Side-chain swaps in a minibinder against a Clostridium beijerinckii sensor histidine kinase

The starting design is a 69-residue minibinder that sets a strand and a helix against a sensor histidine kinase from Clostridium beijerinckii, or possibly a single domain of that protein. All structures and binding effects described here are computed, and none is measured.

Target sequence: MLNLSNYFRATLEIEGDFSTLKKELALIKAYVAIEQARFSNRLEVKFLIDDNLLDIKFPILVLQPIVENSIKHGILKKINGGIVTISIRNDENDVSIEISDNGVGFENADESLSTGLGLKNINNRLRLLYGESYSLNIVSSNNGSSVNFNIPK

Starting binder sequence: MRVVSASDDTATFRTDNGWEITVRALSPNWLEIVVRPLSGEAGPLSADDFFEAIRMFRETMRERRRAAQ

The binder's fourth strand runs along a target strand, with the backbones of binder L31 and I33 hydrogen bonded to target I49 and F47, respectively. Along it, binder W30 covers target L48, I49, D50, I88 and R89, and binder E32 forms a salt bridge with target K46. From the binder's helix, A47 meets target A26, F50 meets target K29 and F47, F51 meets target K22 and L54, and R58 pairs with target D51. Binder W19, on the third strand, rests against target A33 and Q36.

Each trial applies one or more swaps to the current lead, initially the starting design, and is compared with it. Swaps always refer to binder positions.

In trial 1, the W19Y and F51L variant looks, by prediction, like a far worse binder than the current lead. Binder W19 lies against target A33 and Q36, whereas Y19 only grazes A33 and A37. Binder L51 keeps target K22 but loses L54, while binder F50 picks up target L25. Both swaps shrink an aromatic side chain, and this trial cannot apportion the loss between them.

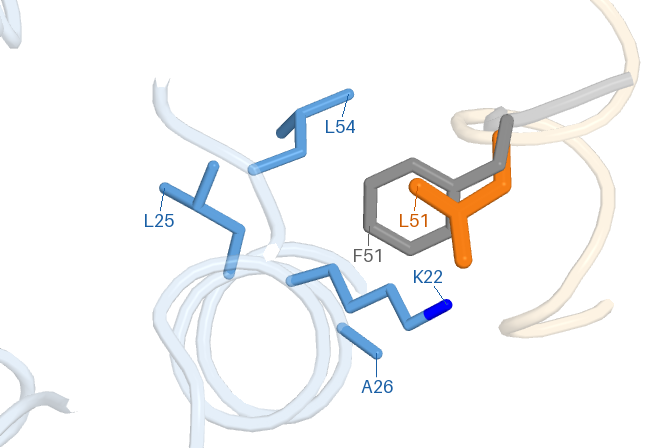
F51L with target K22, L25, A26 and L54, showing the old side chain in gray, the new one in orange and target residues in blue. Throughout, dashed lines are the polar contacts of just the one model drawn; a bond that most other predictions lack is treated as absent in the text.

In trial 2, the complex formed by the target and the binder bearing G40P is predicted to be about as tight as with the current lead. Binder G40, in a loop, has no lasting contact, and proline merely brushes target S40. The backbone of binder L45 gains a hydrogen bond to target K29, with no evident benefit. The swap is not kept.

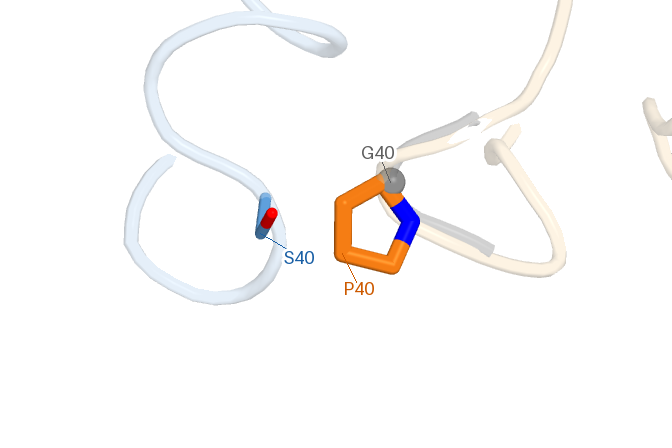
G40P with target S40.

In trial 3, I33V, A47G and F50Y together are predicted to reduce binding sharply. The variant cannot be placed reliably on the target, so its contacts are unknown. The swaps trim binder I33 in the paired strand, remove the methyl group facing target A26, and add a hydroxyl to the ring beside target K29 and F47. Glycine may also loosen the binder's helix.

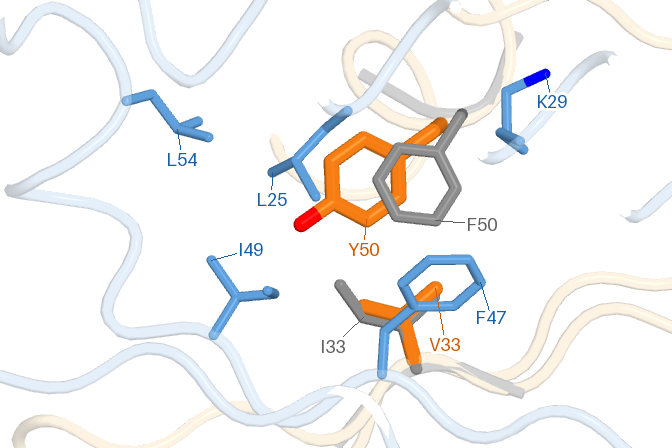
F50Y and I33V laid onto the earlier design's pose, with target L25, K29, F47, I49 and L54.

The computed outcome of W19F, in trial 4, is a less stable complex. Binder F19 still reaches target A33 but no longer Q36. The larger indole of tryptophan probably spans this stretch of target helix better than a single ring, which also fits the sparse contact made by tyrosine.

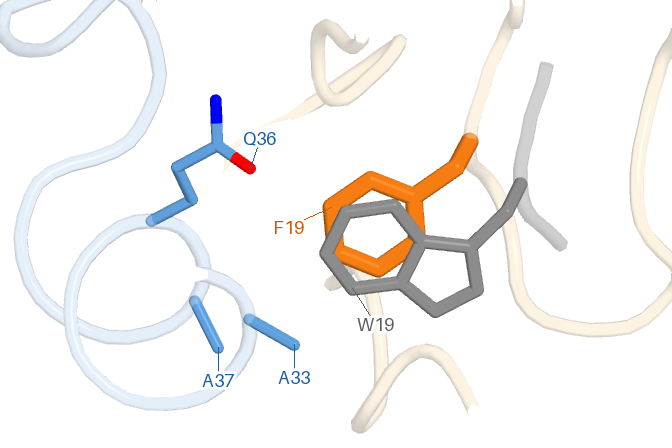
W19F with target A33, Q36 and A37.

With F51L applied alone in trial 5, binding is expected to be greatly reduced. Leucine again keeps target K22 and loses L54, and new contacts from binder V35 to target K29 and binder F50 to target L25 do not compensate. This helix position appears to need the broad face of phenylalanine, and the swap could by itself account for the result of trial 1.

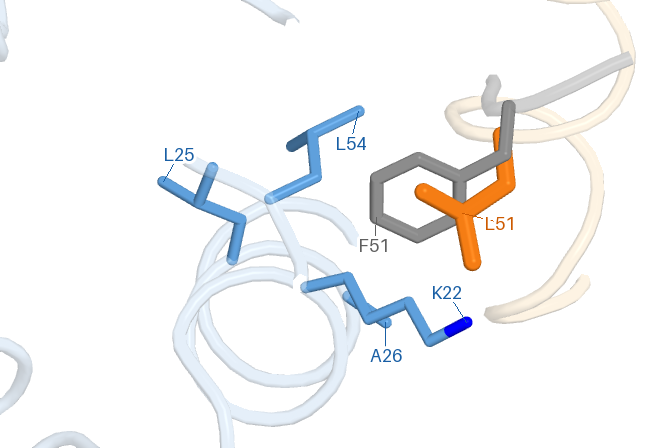
F51L with target K22, L25, A26 and L54.

In trial 6, the F51I variant also looks like a far worse binder in the prediction. Isoleucine retains both target K22 and L54, and binder F50 gains target L25, so the contacts do not explain the drop. Taken with leucine, this suggests that the size and flat shape of the ring matter beyond simply reaching L54.

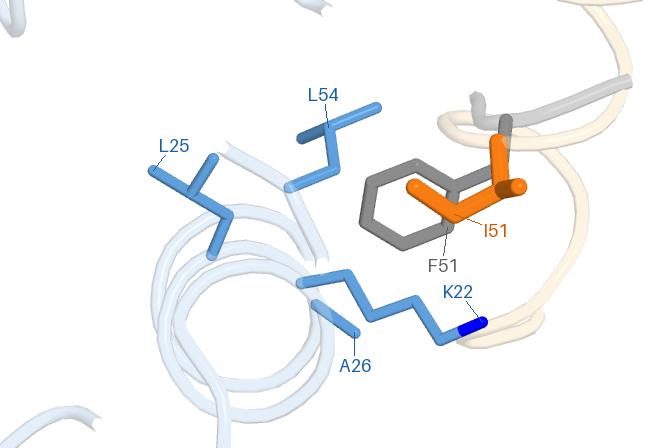
F51I with target K22, L25, A26 and L54.

In trial 7, the complex bearing N29D, V35F and F50W is predicted to be much looser, and no dependable binding mode emerges. In the current lead, binder N29 hydrogen bonds to target D51 and N52, the backbone of binder V35 to target Q36, and binder F50 sits against target K29 and F47. The larger rings may crowd the target helix, but no single swap can be blamed.

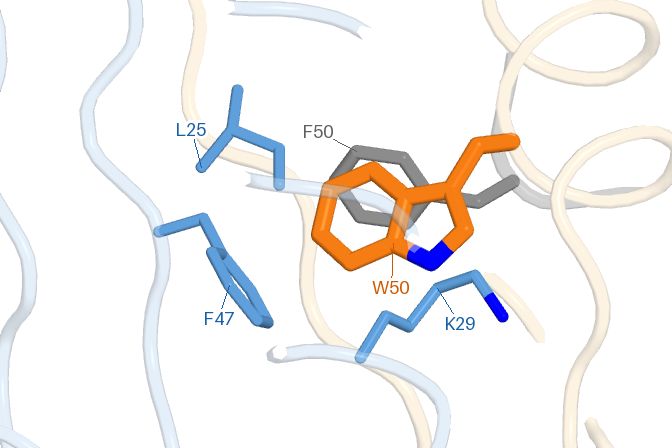
F50W laid onto the earlier design's pose, with target L25, K29 and F47.

In trial 8, L26F and L31W are predicted to weaken binding greatly, and the variant's position on the target is uncertain. Binder L26 only skims target L48 beforehand, while binder L31 pairs with target I49 and leans on D51. Added bulk at or beside the paired strand could hold the backbones apart.

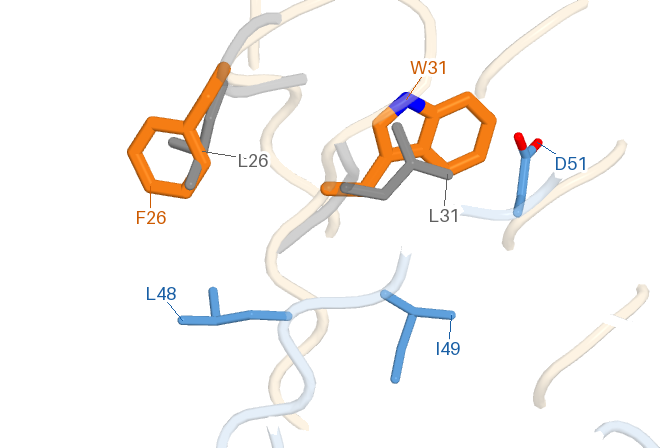
L31W and L26F with target L48, I49 and D51.

For L31A, E32R and A47V in trial 9, the computed outcome is a strongly destabilized complex with no trustworthy geometry. Alanine removes most of the side chain that meets target D51, arginine puts a positive charge where binder E32 pairs with target K46, and valine adds branching opposite target A26. Charge repulsion is plausible, though untested on its own.

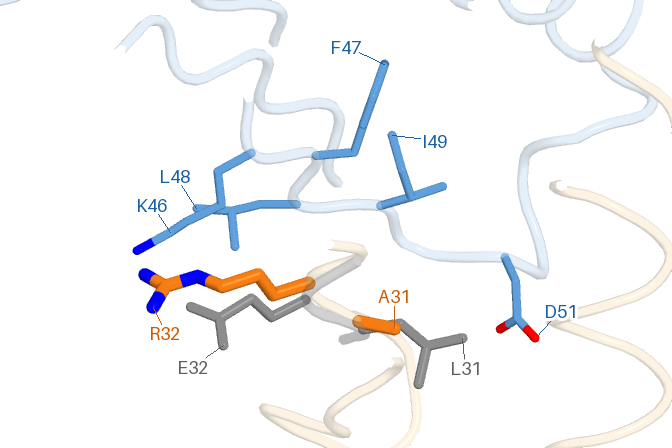
L31A and E32R laid onto the earlier design's pose, with target K46, F47, L48, I49 and D51.

With L31M and V35T applied in trial 10, predicted binding is roughly maintained. Binder M31 preserves the backbone bond to target I49 but gives up contact with D51, and binder E32 no longer rests against target K46. Binder T35 keeps its backbone bond to target Q36 and adds a side-chain hydrogen bond to it. Gains and losses may cancel, and neither swap is kept.

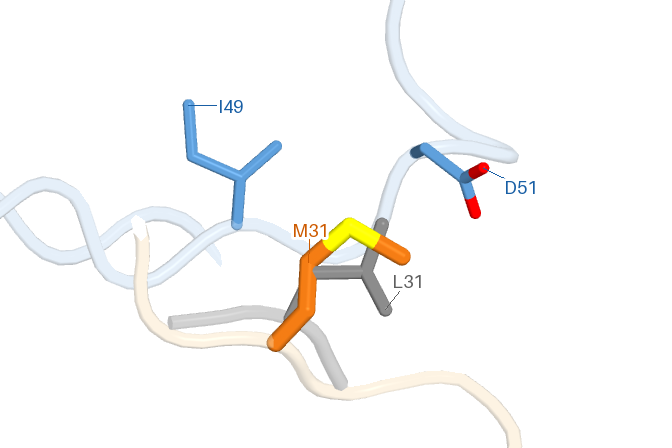
L31M with target I49 and D51.

In trial 11, the E32Y, A47S and F51N variant is modelled as a far worse binder, without a settled placement. Tyrosine removes the charge that pairs with target K46, serine adds a hydroxyl near target A26, and asparagine replaces the ring against target K22 and L54. Losing binder F51 may be sufficient, given trials 5 and 6.

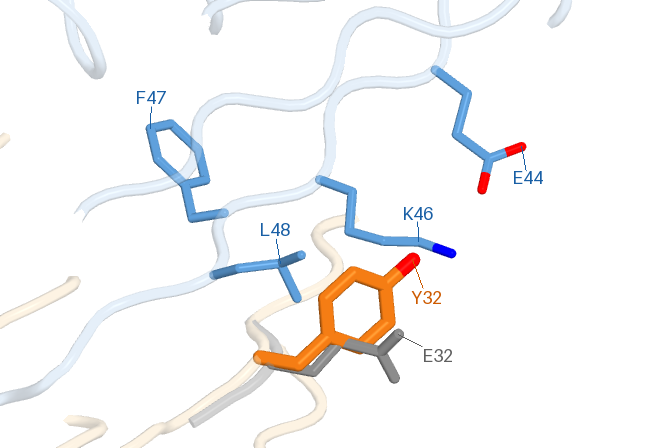
E32Y laid onto the earlier design's pose, with target E44, K46, F47 and L48.

In trial 12, the complex bearing I33L and F51Y is expected to be far looser, and its arrangement is unresolved. Leucine is less suited to a strand than the isoleucine that pairs with target F47, and tyrosine brings a hydroxyl into the patch by target K22 and L54. Either could be responsible, so a ring at binder position 51 is no guarantee.

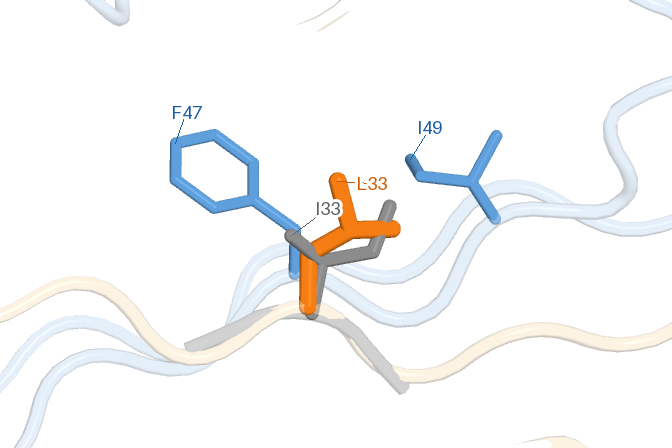
I33L laid onto the earlier design's pose, with target F47 and I49.

In trial 13, S27E and V35Q are predicted to boost binding. Binder S27, on the third strand, has no persistent partner, whereas glutamate forms a salt bridge with target R89. Binder Q35 keeps the backbone bond to target Q36, adds a side-chain bond to it and lies against target K29. Both longer side chains reach polar partners, and the credit cannot be divided. This variant becomes the current lead.

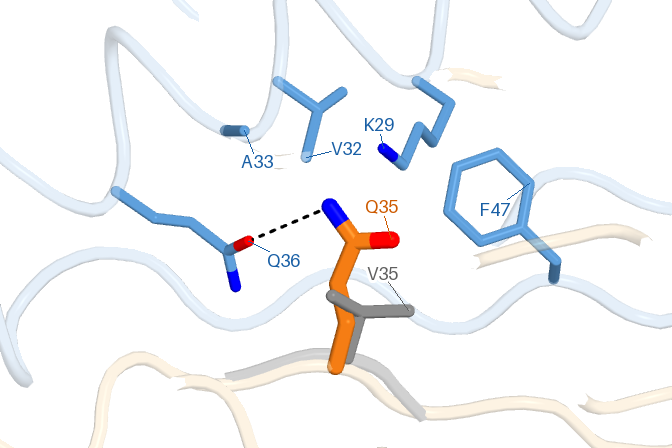
V35Q with target K29, V32, A33, Q36 and F47.

The computed outcome of A47D, in trial 14, is a more stable complex. Aspartate preserves the contact that binder A47 makes with target A26 and adds a salt bridge to target K29. A short acidic side chain seems to fit the available space while complementing the lysine. The swap joins S27E and V35Q in the current lead.

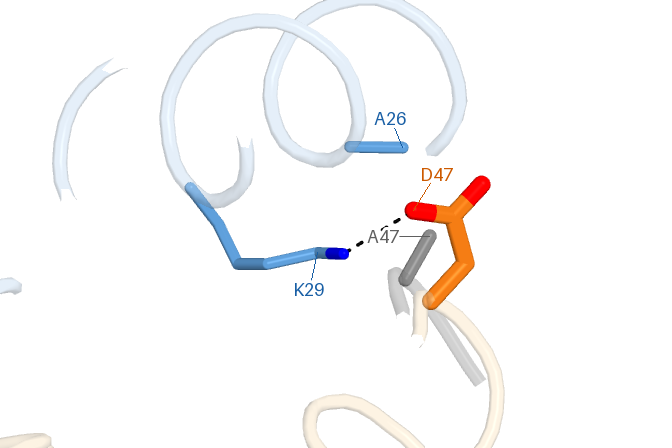
A47D with target A26 and K29.

With E27I applied in trial 15, binding is predicted to fall steeply. The salt bridge to target R89 disappears, and isoleucine finds no regular partner. Farther away, target K29 loses its bonds to binder D47 and the backbone of binder L45, which suggests a wider shift in how the binder sits.

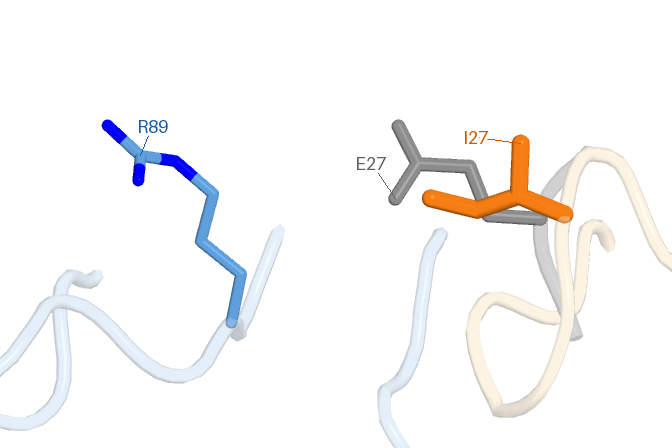
E27I with target R89.

In trial 16, the W30M, D47W and F50E variant looks like a far worse binder in the prediction. Binder M30 still covers target L48, I49, D50 and R89, but lacks tryptophan's hydrogen bond to the L48 backbone. Binder W47 keeps target A26 without the K29 salt bridge, and binder E50 keeps target K29 without F47. Binder I33 also loses its side-chain contacts with target F47 and I49, and binder L45 its bond to target K29. Nonpolar and charged contacts thus suffer together.

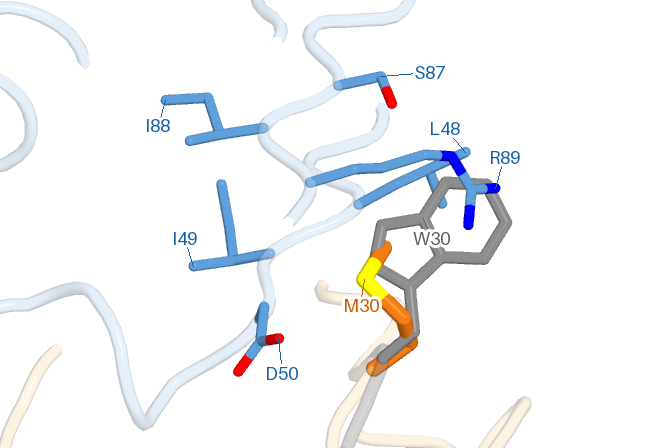
W30M with target L48, I49, D50, S87, I88 and R89.

In trial 17, the complex bearing E27V is predicted to be looser than with the current lead. Like isoleucine, valine forfeits target R89 and makes no stable contact. Binder N29 loses its bond to target N52, binder L45 its bond to target K29, and binder D47 its contact with target A26. Branched nonpolar residues appear ill suited here, although the contacts do not show why valine costs less.

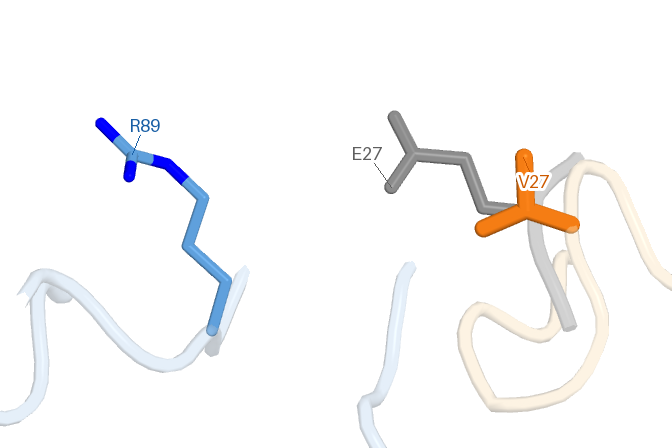
E27V with target R89.

In trial 18, N17S, N29D and W30L together are predicted to strengthen binding. Binder position 17, in a loop, stays clear of the target, and binder D29 preserves asparagine's hydrogen bond to target N52. Binder L30 keeps target L48, I49 and R89 but gives up D50 and the bond to the L48 backbone. Binder L26 now settles against target L48, while the links from binder E27 to target R89 and binder S46 to target K29 vanish. The contacts do not readily explain the gain, and no swap is isolated. All three are carried forward.

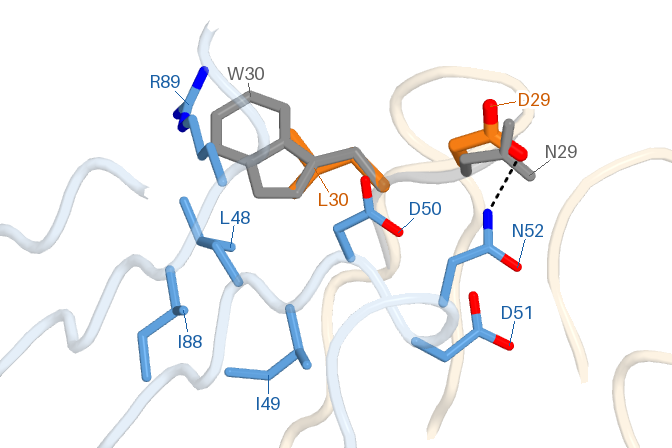
W30L and N29D with target L48, I49, D50, D51, N52, I88 and R89.

The best design overall is that of trial 18, carrying N17S, S27E, N29D, W30L, V35Q and A47D. It is predicted to bind far better than the starting design, and its interface is modelled with confidence.

Final binder sequence: MRVVSASDDTATFRTDSGWEITVRALEPDLLEIVQRPLSGEAGPLSDDDFFEAIRMFRETMRERRRAAQ

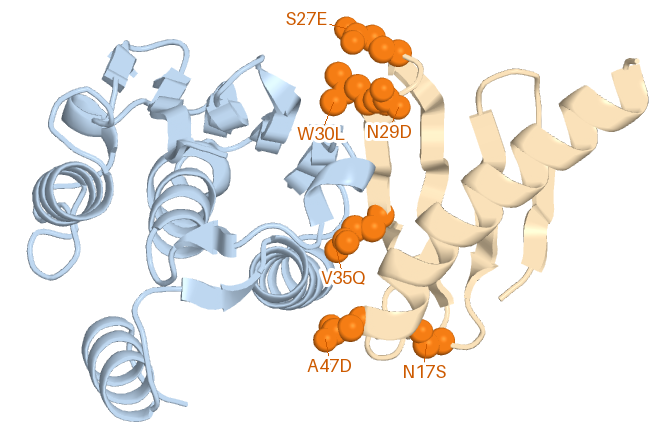
The whole final complex, with the target in pale blue, the binder in pale orange and the side chains that differ from the start as orange spheres.

For this target, the predictions favor a binder that preserves backbone pairing from L31 and I33 to target I49 and F47, with nonpolar side chains at binder positions 26 and 30 over target L48. Leucine suffices at position 30. Against the target's helices, they favor phenylalanine at binder position 51, beside target K22, L25, A26 and L54, and tryptophan at position 19, across target A33 and Q36. Binder F50 is also worth retaining against target K29 and F47, although its replacements are tested only in combination.

Around these anchors, the predictions favor matched polar groups: aspartate at binder position 47 for target K29, which has the clearest support, glutamine at 35 for target K29 and Q36, and a hydrogen-bonding residue at 29 for target N52. Binder R58 pairs with target D51 in both the starting and final designs but is never varied. Glutamate is preferred to isoleucine or valine at binder position 27, even though its salt bridge to target R89 is absent from the final design. The changes to avoid are aliphatic replacements for binder F51, a smaller ring at position 19, branched nonpolar residues at 27 and, more tentatively, added bulk at 31 or 50 and a positive charge facing target K46.